The target was a nuclear transport factor 2 family protein from an Acidimicrobiia bacterium.

Target sequence, possibly one domain of the protein: MTTAERPITESRIREFFDACNAGDVDAIASFFTHDAVYYGSLGPDDDGTAYRGVDEVRAGMAAFLGNYRDAHYSDVSVHVLGDRGFATWTFSGVPPSGEPFRYRGVDILEFAGNLIKKKDAFRKERTEPTGR

Starting nanobody, numbered sequentially along the chain: QVQLVESGGGLVQAGGSLRLSCAASGSTFSIFLNGWYRQAPGKERELVAAIVVGNGKTYYADSVKGRFTISRDNAKNTVYLQMNSLKPEDTAVYYCAATDWMTGTRYWGQGTQVTVSS

Predicted starting complex, target first:
Amino acid sequence: MTTAERPITESRIREFFDACNAGDVDAIASFFTHDAVYYGSLGPDDDGTAYRGVDEVRAGMAAFLGNYRDAHYSDVSVHVLGDRGFATWTFSGVPPSGEPFRYRGVDILEFAGNLIKKKDAFRKERTEPTGR
Amino acid sequence: QVQLVESGGGLVQAGGSLRLSCAASGSTFSIFLNGWYRQAPGKERELVAAIVVGNGKTYYADSVKGRFTISRDNAKNTVYLQMNSLKPEDTAVYYCAATDWMTGTRYWGQGTQVTVSS
């Protein structure tokens, strides 16, 4: 049994979000396969903006997290079923515009062993509130 | 609404150097990531180098570490790729990219050819 073939666990995925909250981009990258793909929750294409391969994923995650002061994932709920899973969360931070904001989202995940092969991110779009 | 224009490509002998430039115009306020990519004939486009605008942190493909340097002049909205110790396998069309944090849109330049001869 090789270490790379251990199945993914919910605990392992929680460690990924801990690395994100620490801003530890090398640790973040270590959770992905070499050929991983990250589909951003924003972008003009059906899949948003895609980051392909671990090097591009590292850069994309680093830029996303580094764009916000106090970037933080909270309320993380993880569900793993074989080589697939999802994580729901609340993301918060302070963008360059200066006004703090938060939104709920989900990552739809595919795994190869204990590594992430695909991270497909979706967010609740916040529209102009009326009467709130 | 971001336009990217690359320059600085050309033909160079192995071991030589080139400096690529990428000038951005338009609504550049919310660009948070710049990258240089390359595509050789018959190959997939690959990330060569990236720079995070907010903190200046840089990332490189293993094949170019120590030889290529990405940098950014914020006042000119211009991204550079200094390519030293060039090898024939660096021959490709090089593309500049910029990603907008507000929309997620990634903008591409039209590319500049780099040819490294033996």

All structures and effects on binding described here came from computer prediction, and none from measurement in a laboratory.

## Step 1: Phe32Trp

We began with Phe32Trp in the binder's CDR1, where phenylalanine rested against Ala63 and Asn67 on a target helix. Predicted affinity was essentially unchanged, and the starting design remained the running best. Tryptophan kept those contacts and also reached the target's Phe64, so a larger ring fitted but brought no evident benefit.

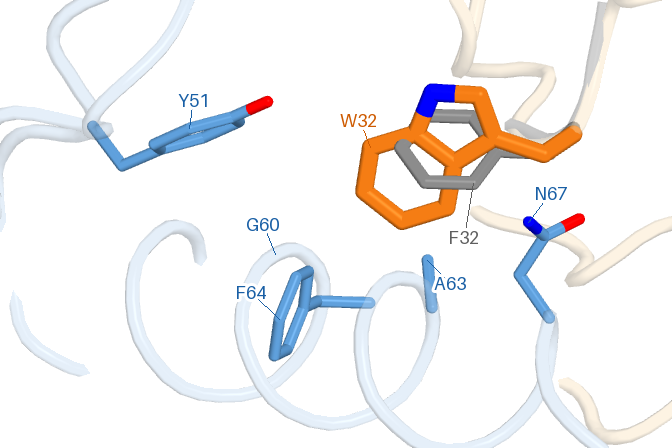
Phe32Trp near target Ala63, Phe64 and Asn67, with the old side chain gray, the new one orange and target residues blue. Only one of the repeated predictions is pictured each time, with dashes for its possible hydrogen bonds; only those that persist from model to model count as bonds in the text.

## Step 2: Thr103Met and Arg106Glu

Next came Thr103Met and Arg106Glu, both in CDR3. Thr103 made a backbone-to-backbone hydrogen bond with the target's Gly43. Arg106 lay against target Thr49, hydrogen-bonded to the Ala50 backbone and formed a salt bridge with Glu56.

Predicted affinity was much lower, and the pair was dropped. The model found no reliable binding pose. Putting a negative charge opposite Glu56 was a plausible cause, though this step could not separate the changes.

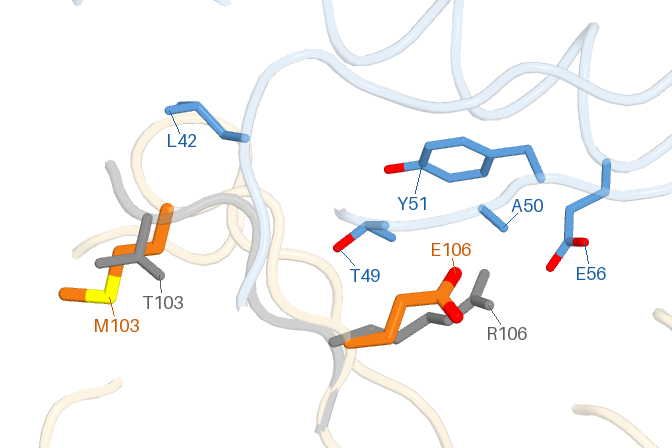
Arg106Glu and Thr103Met, overlaid on the earlier pose, near target Leu42, Thr49, Ala50 and Glu56.

## Step 3: Thr99Trp

Thr99Trp replaced a CDR3 residue that only grazed the target's Tyr51. Predicted affinity decreased, so threonine stayed. The variant's placement was uncertain, but the bulky indole may have crowded the interface or disturbed the loop.

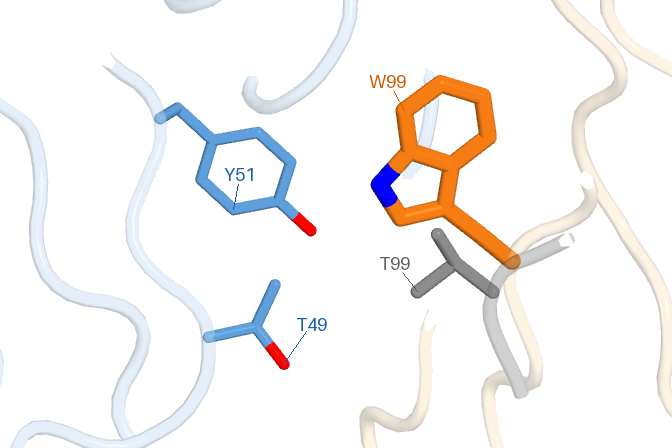
Thr99Trp beside target Thr49 and Tyr51.

## Step 4: Lys57Leu and Thr105Asn

This step combined Lys57Leu in CDR2 with Thr105Asn in CDR3. Lys57 had no lasting contact with the target, while Thr105 leaned on Pro44 in a target loop.

The pair gave a much lower predicted affinity and was set aside. No dependable pose emerged. Asparagine may have suited the proline ring or the shape of CDR3 less well, but the lost lysine could also have mattered.

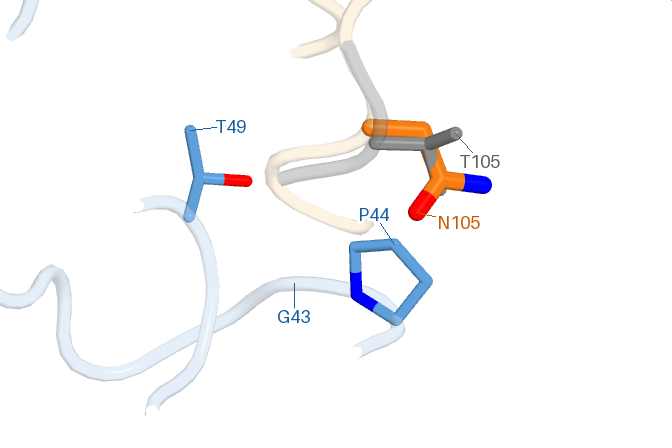
Thr105Asn near target Gly43, Pro44 and Thr49.

## Step 5: Thr105Ser and Arg106Asp

Thr105Ser and Arg106Asp altered neighbors in CDR3, the threonine against target Pro44 and the arginine paired with target Glu56. Predicted affinity decreased sharply, and neither change was kept.

The binder could not be placed with confidence. Aspartate would turn attraction to Glu56 into repulsion, and serine lacks threonine's methyl group. Either could have contributed.

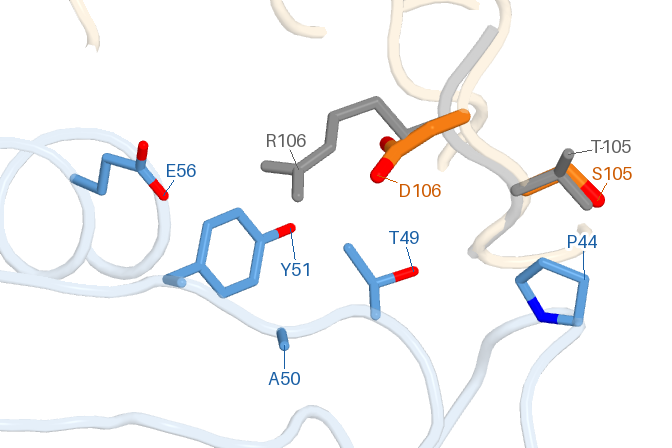
Thr105Ser and Arg106Asp near target Pro44, Thr49 and Glu56.

## Step 6: Tyr59Asp

In CDR2, Tyr59Asp replaced a ring that lay across the target's helical residues Val25, Arg58 and Ala62. Predicted affinity was far lower, so we kept tyrosine.

The pose became uncertain. Although aspartate might in principle pair with Arg58, the result suggested that this patch needed a broad packing surface more than a complementary charge.

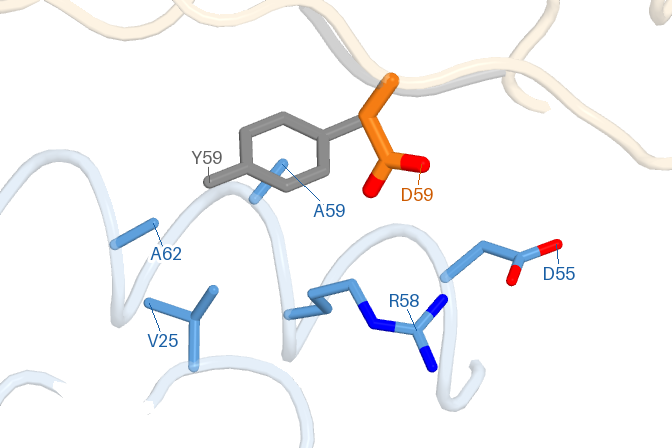
Tyr59Asp, overlaid on the earlier pose, near target Val25, Arg58 and Ala62.

## Step 7: Leu33His

Leu33His changed a CDR1 residue that sat against the target's Ala63. Predicted affinity was lower, and leucine was retained. No trustworthy pose was available, but a flat, polar imidazole probably matched the alanine's methyl group less well than leucine did.

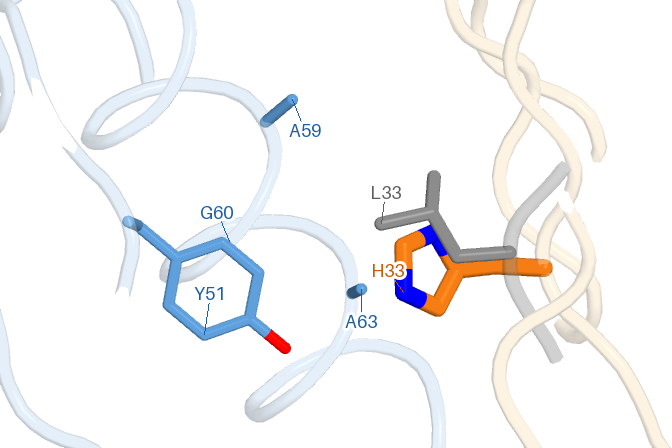
Leu33His facing target Ala59, Gly60 and Ala63.

## Step 8: Gly104Thr and Arg106Leu

Back in CDR3, Gly104Thr accompanied Arg106Leu. The glycine's backbone hydrogen-bonded to target Thr49, and the arginine engaged target Thr49, Ala50 and Glu56.

There was a large decrease in predicted affinity, and both were discarded. The binding pose was unresolved. Leucine could supply neither the salt bridge nor a side-chain hydrogen bond, although branched threonine might also have strained the loop.

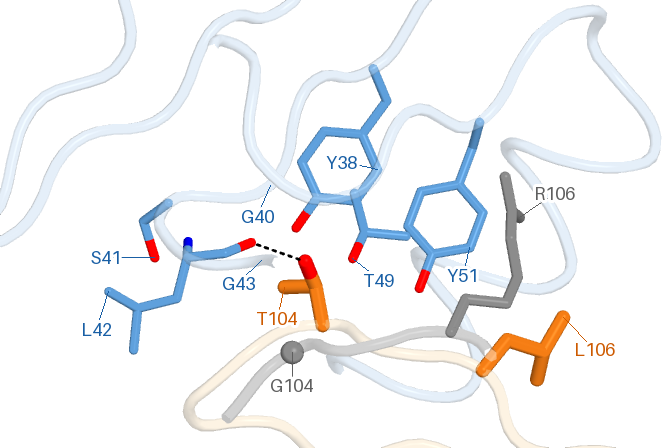
Gly104Thr and Arg106Leu near target Leu42, Thr49 and Tyr51.

## Step 9: Thr103Met

Here Thr103Met was tried alone, at the residue whose backbone bonded to target Gly43. Predicted affinity held steady, and the starting design was still the running best.

Methionine preserved that bond, which uses no side-chain atoms. This tolerance pointed to Arg106Glu as the main source of the loss in step 2.

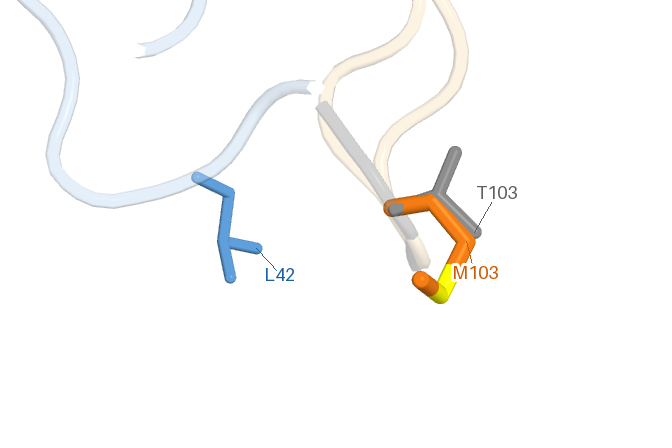
Thr103Met beside target Leu42.

## Step 10: Gly104Glu

Gly104Glu added a side chain where CDR3 had offered only a backbone hydrogen bond to target Thr49. Predicted affinity increased greatly, and this variant became the running best.

Glutamate kept the backbone bond, packed against the target's Leu42 and Thr49, and hydrogen-bonded to its Tyr51. It apparently filled unused space, with its methylene groups providing the packing and its carboxylate reaching a polar partner.

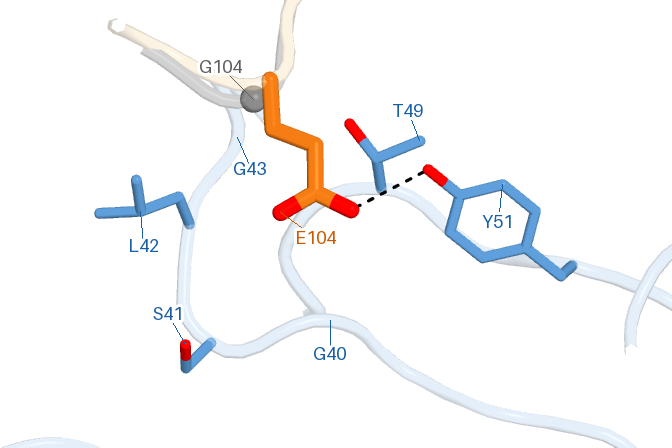
Gly104Glu among target Leu42, Thr49 and Tyr51.

## Step 11: Leu33Met and Asn55His

Leu33Met in CDR1 was paired with Asn55His in CDR2. In the running best, Leu33 touched target Ala59 and Ala63, while Asn55 made no consistent contact. Predicted affinity decreased, so the pair went no further.

Methionine touched the same alanines and histidine met target Gly66, but the binder's Asp62 now lay close to the target's Asp55. That repulsion, or methionine's greater flexibility, may have been costly. Neither change could be singled out.

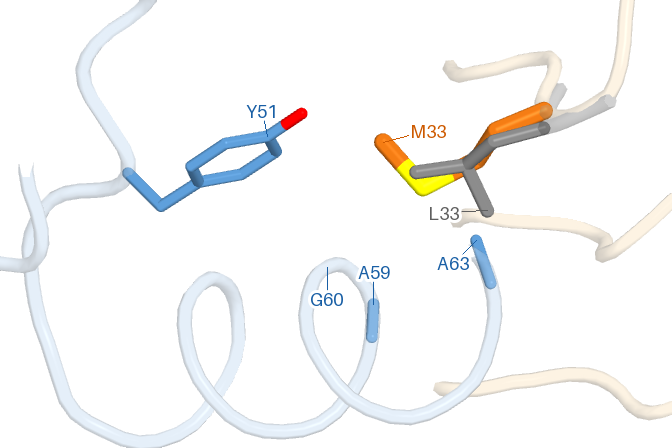
Leu33Met facing target Ala59 and Ala63.

## Step 12: Phe32Asn and Glu104Tyr

The next changes were Phe32Asn and Glu104Tyr. Phe32 covered target Ala63 and Asn67, while Glu104 engaged target Leu42, Thr49 and Tyr51.

With both in place, predicted affinity was much lower, and the running best stood. The model did not settle on a pose. Asparagine offered less nonpolar surface, and tyrosine may have been too bulky for glutamate's niche, but their shares of the loss were unknown.

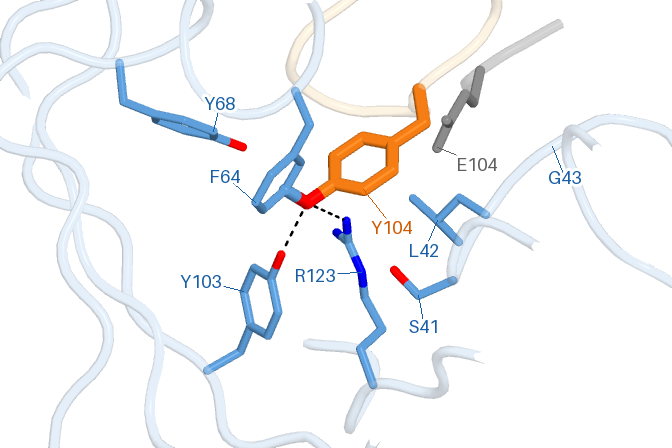
Glu104Tyr near the target's Leu42, Phe64, Tyr68, Tyr103 and Arg123.

## Step 13: Thr103Tyr

Thr103Tyr revisited the CDR3 residue bonded through its backbone to target Gly43. Predicted affinity decreased steeply, so threonine remained.

No convincing pose was found. Flexible methionine had been tolerated here, before Glu104 was introduced, so the rigid ring may have clashed or pulled the loop out of position.

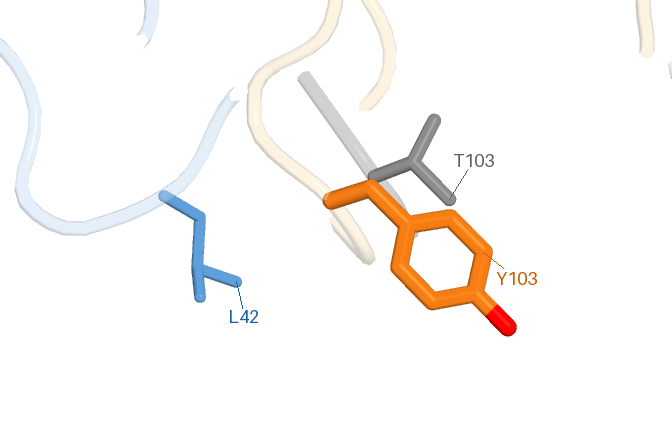
Thr103Tyr beside target Leu42.

## Step 14: Gly54Arg and Met102Leu

Gly54Arg in CDR2 came with Met102Leu in CDR3. Gly54 had no stable target contact, and Met102 just brushed target Leu42. Predicted affinity was higher, and both changes entered the running best.

Arginine packed against target Asn67 and hydrogen-bonded to its backbone, despite approaching the like-charged target Arg69. Leucine still made only glancing contact with Leu42. The arginine's reach offered a plausible explanation, but neither change was tested alone.

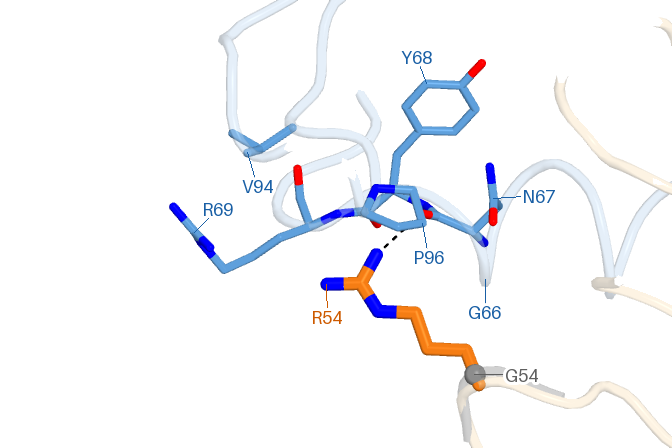
Gly54Arg near target Asn67, Arg69 and Val94.

## Step 15: Thr105Ile

Thr105Ile altered a CDR3 residue that by now only skimmed target Pro44. The result was a much lower predicted affinity, and threonine was kept.

The pose was unreliable, and so light a contact did not explain the loss. Threonine's compact shape and hydroxyl may together have supported the loop, since serine and asparagine had also appeared in poorer variants, albeit alongside other changes.

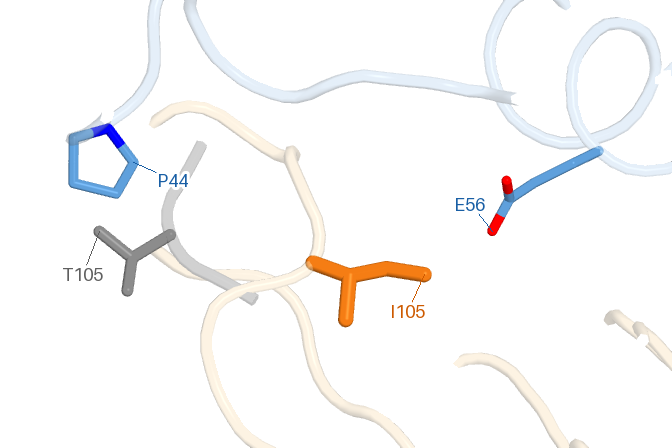
Thr105Ile, overlaid on the earlier pose, near target Pro44 and Glu56.

## Step 16: Phe29Ser

Phe29Ser replaced a CDR1 residue with no persistent target contact. Predicted affinity increased, and the serine joined the running best. It made no persistent contact either, so the contacts left the gain unexplained. An indirect effect on the shape of CDR1 was one possibility.

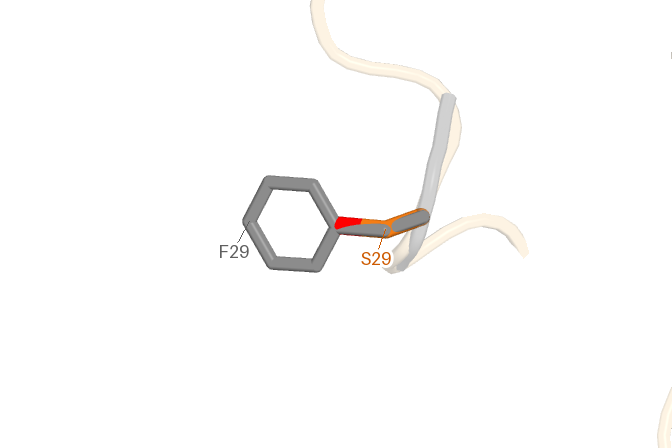
Phe29Ser, with no target residue near enough to be drawn.

## Step 17: Phe32Met

Phe32Met changed the CDR1 ring lying against target Ala63 and Asn67. Predicted affinity was about the same, so phenylalanine stayed. Methionine reached the same residues, suggesting that this position called for nonpolar bulk without requiring an aromatic ring.

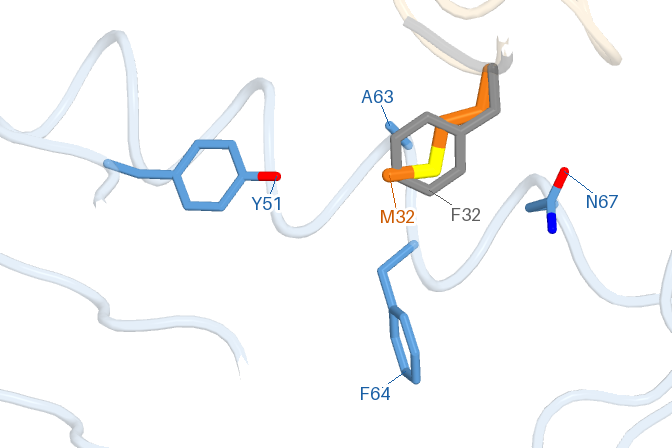
Phe32Met near target Ala63, Phe64 and Asn67.

## What this target asked of a binder

The overall best design came from step 16 and carried Phe29Ser, Gly54Arg, Met102Leu and Gly104Glu. Its predicted affinity was much higher than that of the starting nanobody, and its interface was modelled with confidence.

Final sequence: QVQLVESGGGLVQAGGSLRLSCAASGSTSSIFLNGWYRQAPGKERELVAAIVVRNGKTYYADSVKGRFTISRDNAKNTVYLQMNSLKPEDTAVYYCAATDWLTETRYWGQGTQVTVSS

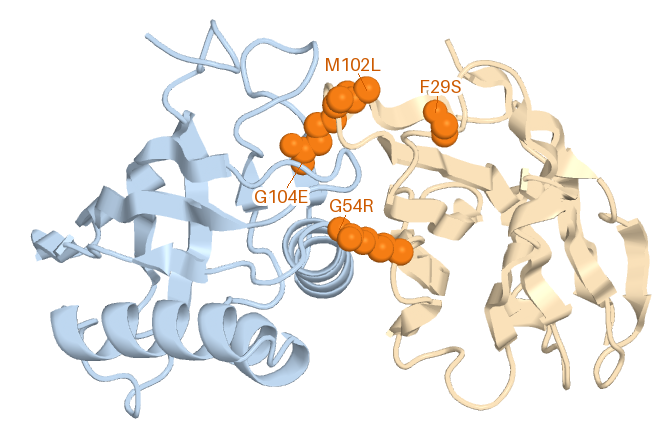
The final complex, with the target pale blue, the binder pale orange and the side chains that differ from the start as orange spheres.

Along the target's helical face, the predictions favored nonpolar packing: phenylalanine, tryptophan or methionine at binder position 32, leucine at 33 and tyrosine at 59. The binder's Leu47 and Val52 also packed there, its Tyr37 hydrogen-bonded to target Glu56, and its Trp101 rested on target Asn67, Pro95 and Pro96, though these were never varied.

At the target's strand and adjoining loop, the predictions favored glutamate at binder position 104, the clearest single gain, packed against target Leu42, Thr49 and Tyr51 and hydrogen-bonded to the last two. Around it, they favored threonine or methionine at 103, preserving the backbone bond to target Gly43, threonine at 105, and arginine at 106 opposite target Glu56. Farther out, they favored serine at 29 and the pairing of Leu102 with Arg54, which in the final model bonded to the backbones of target Asn67 and Val94.

The predictions argued against large rings at binder positions 99 and 103, histidine at 33, aspartate at 59 and isoleucine at 105. They also argued against giving up Arg106, since every variant lacking it had a much lower predicted affinity, although each carried another change as well.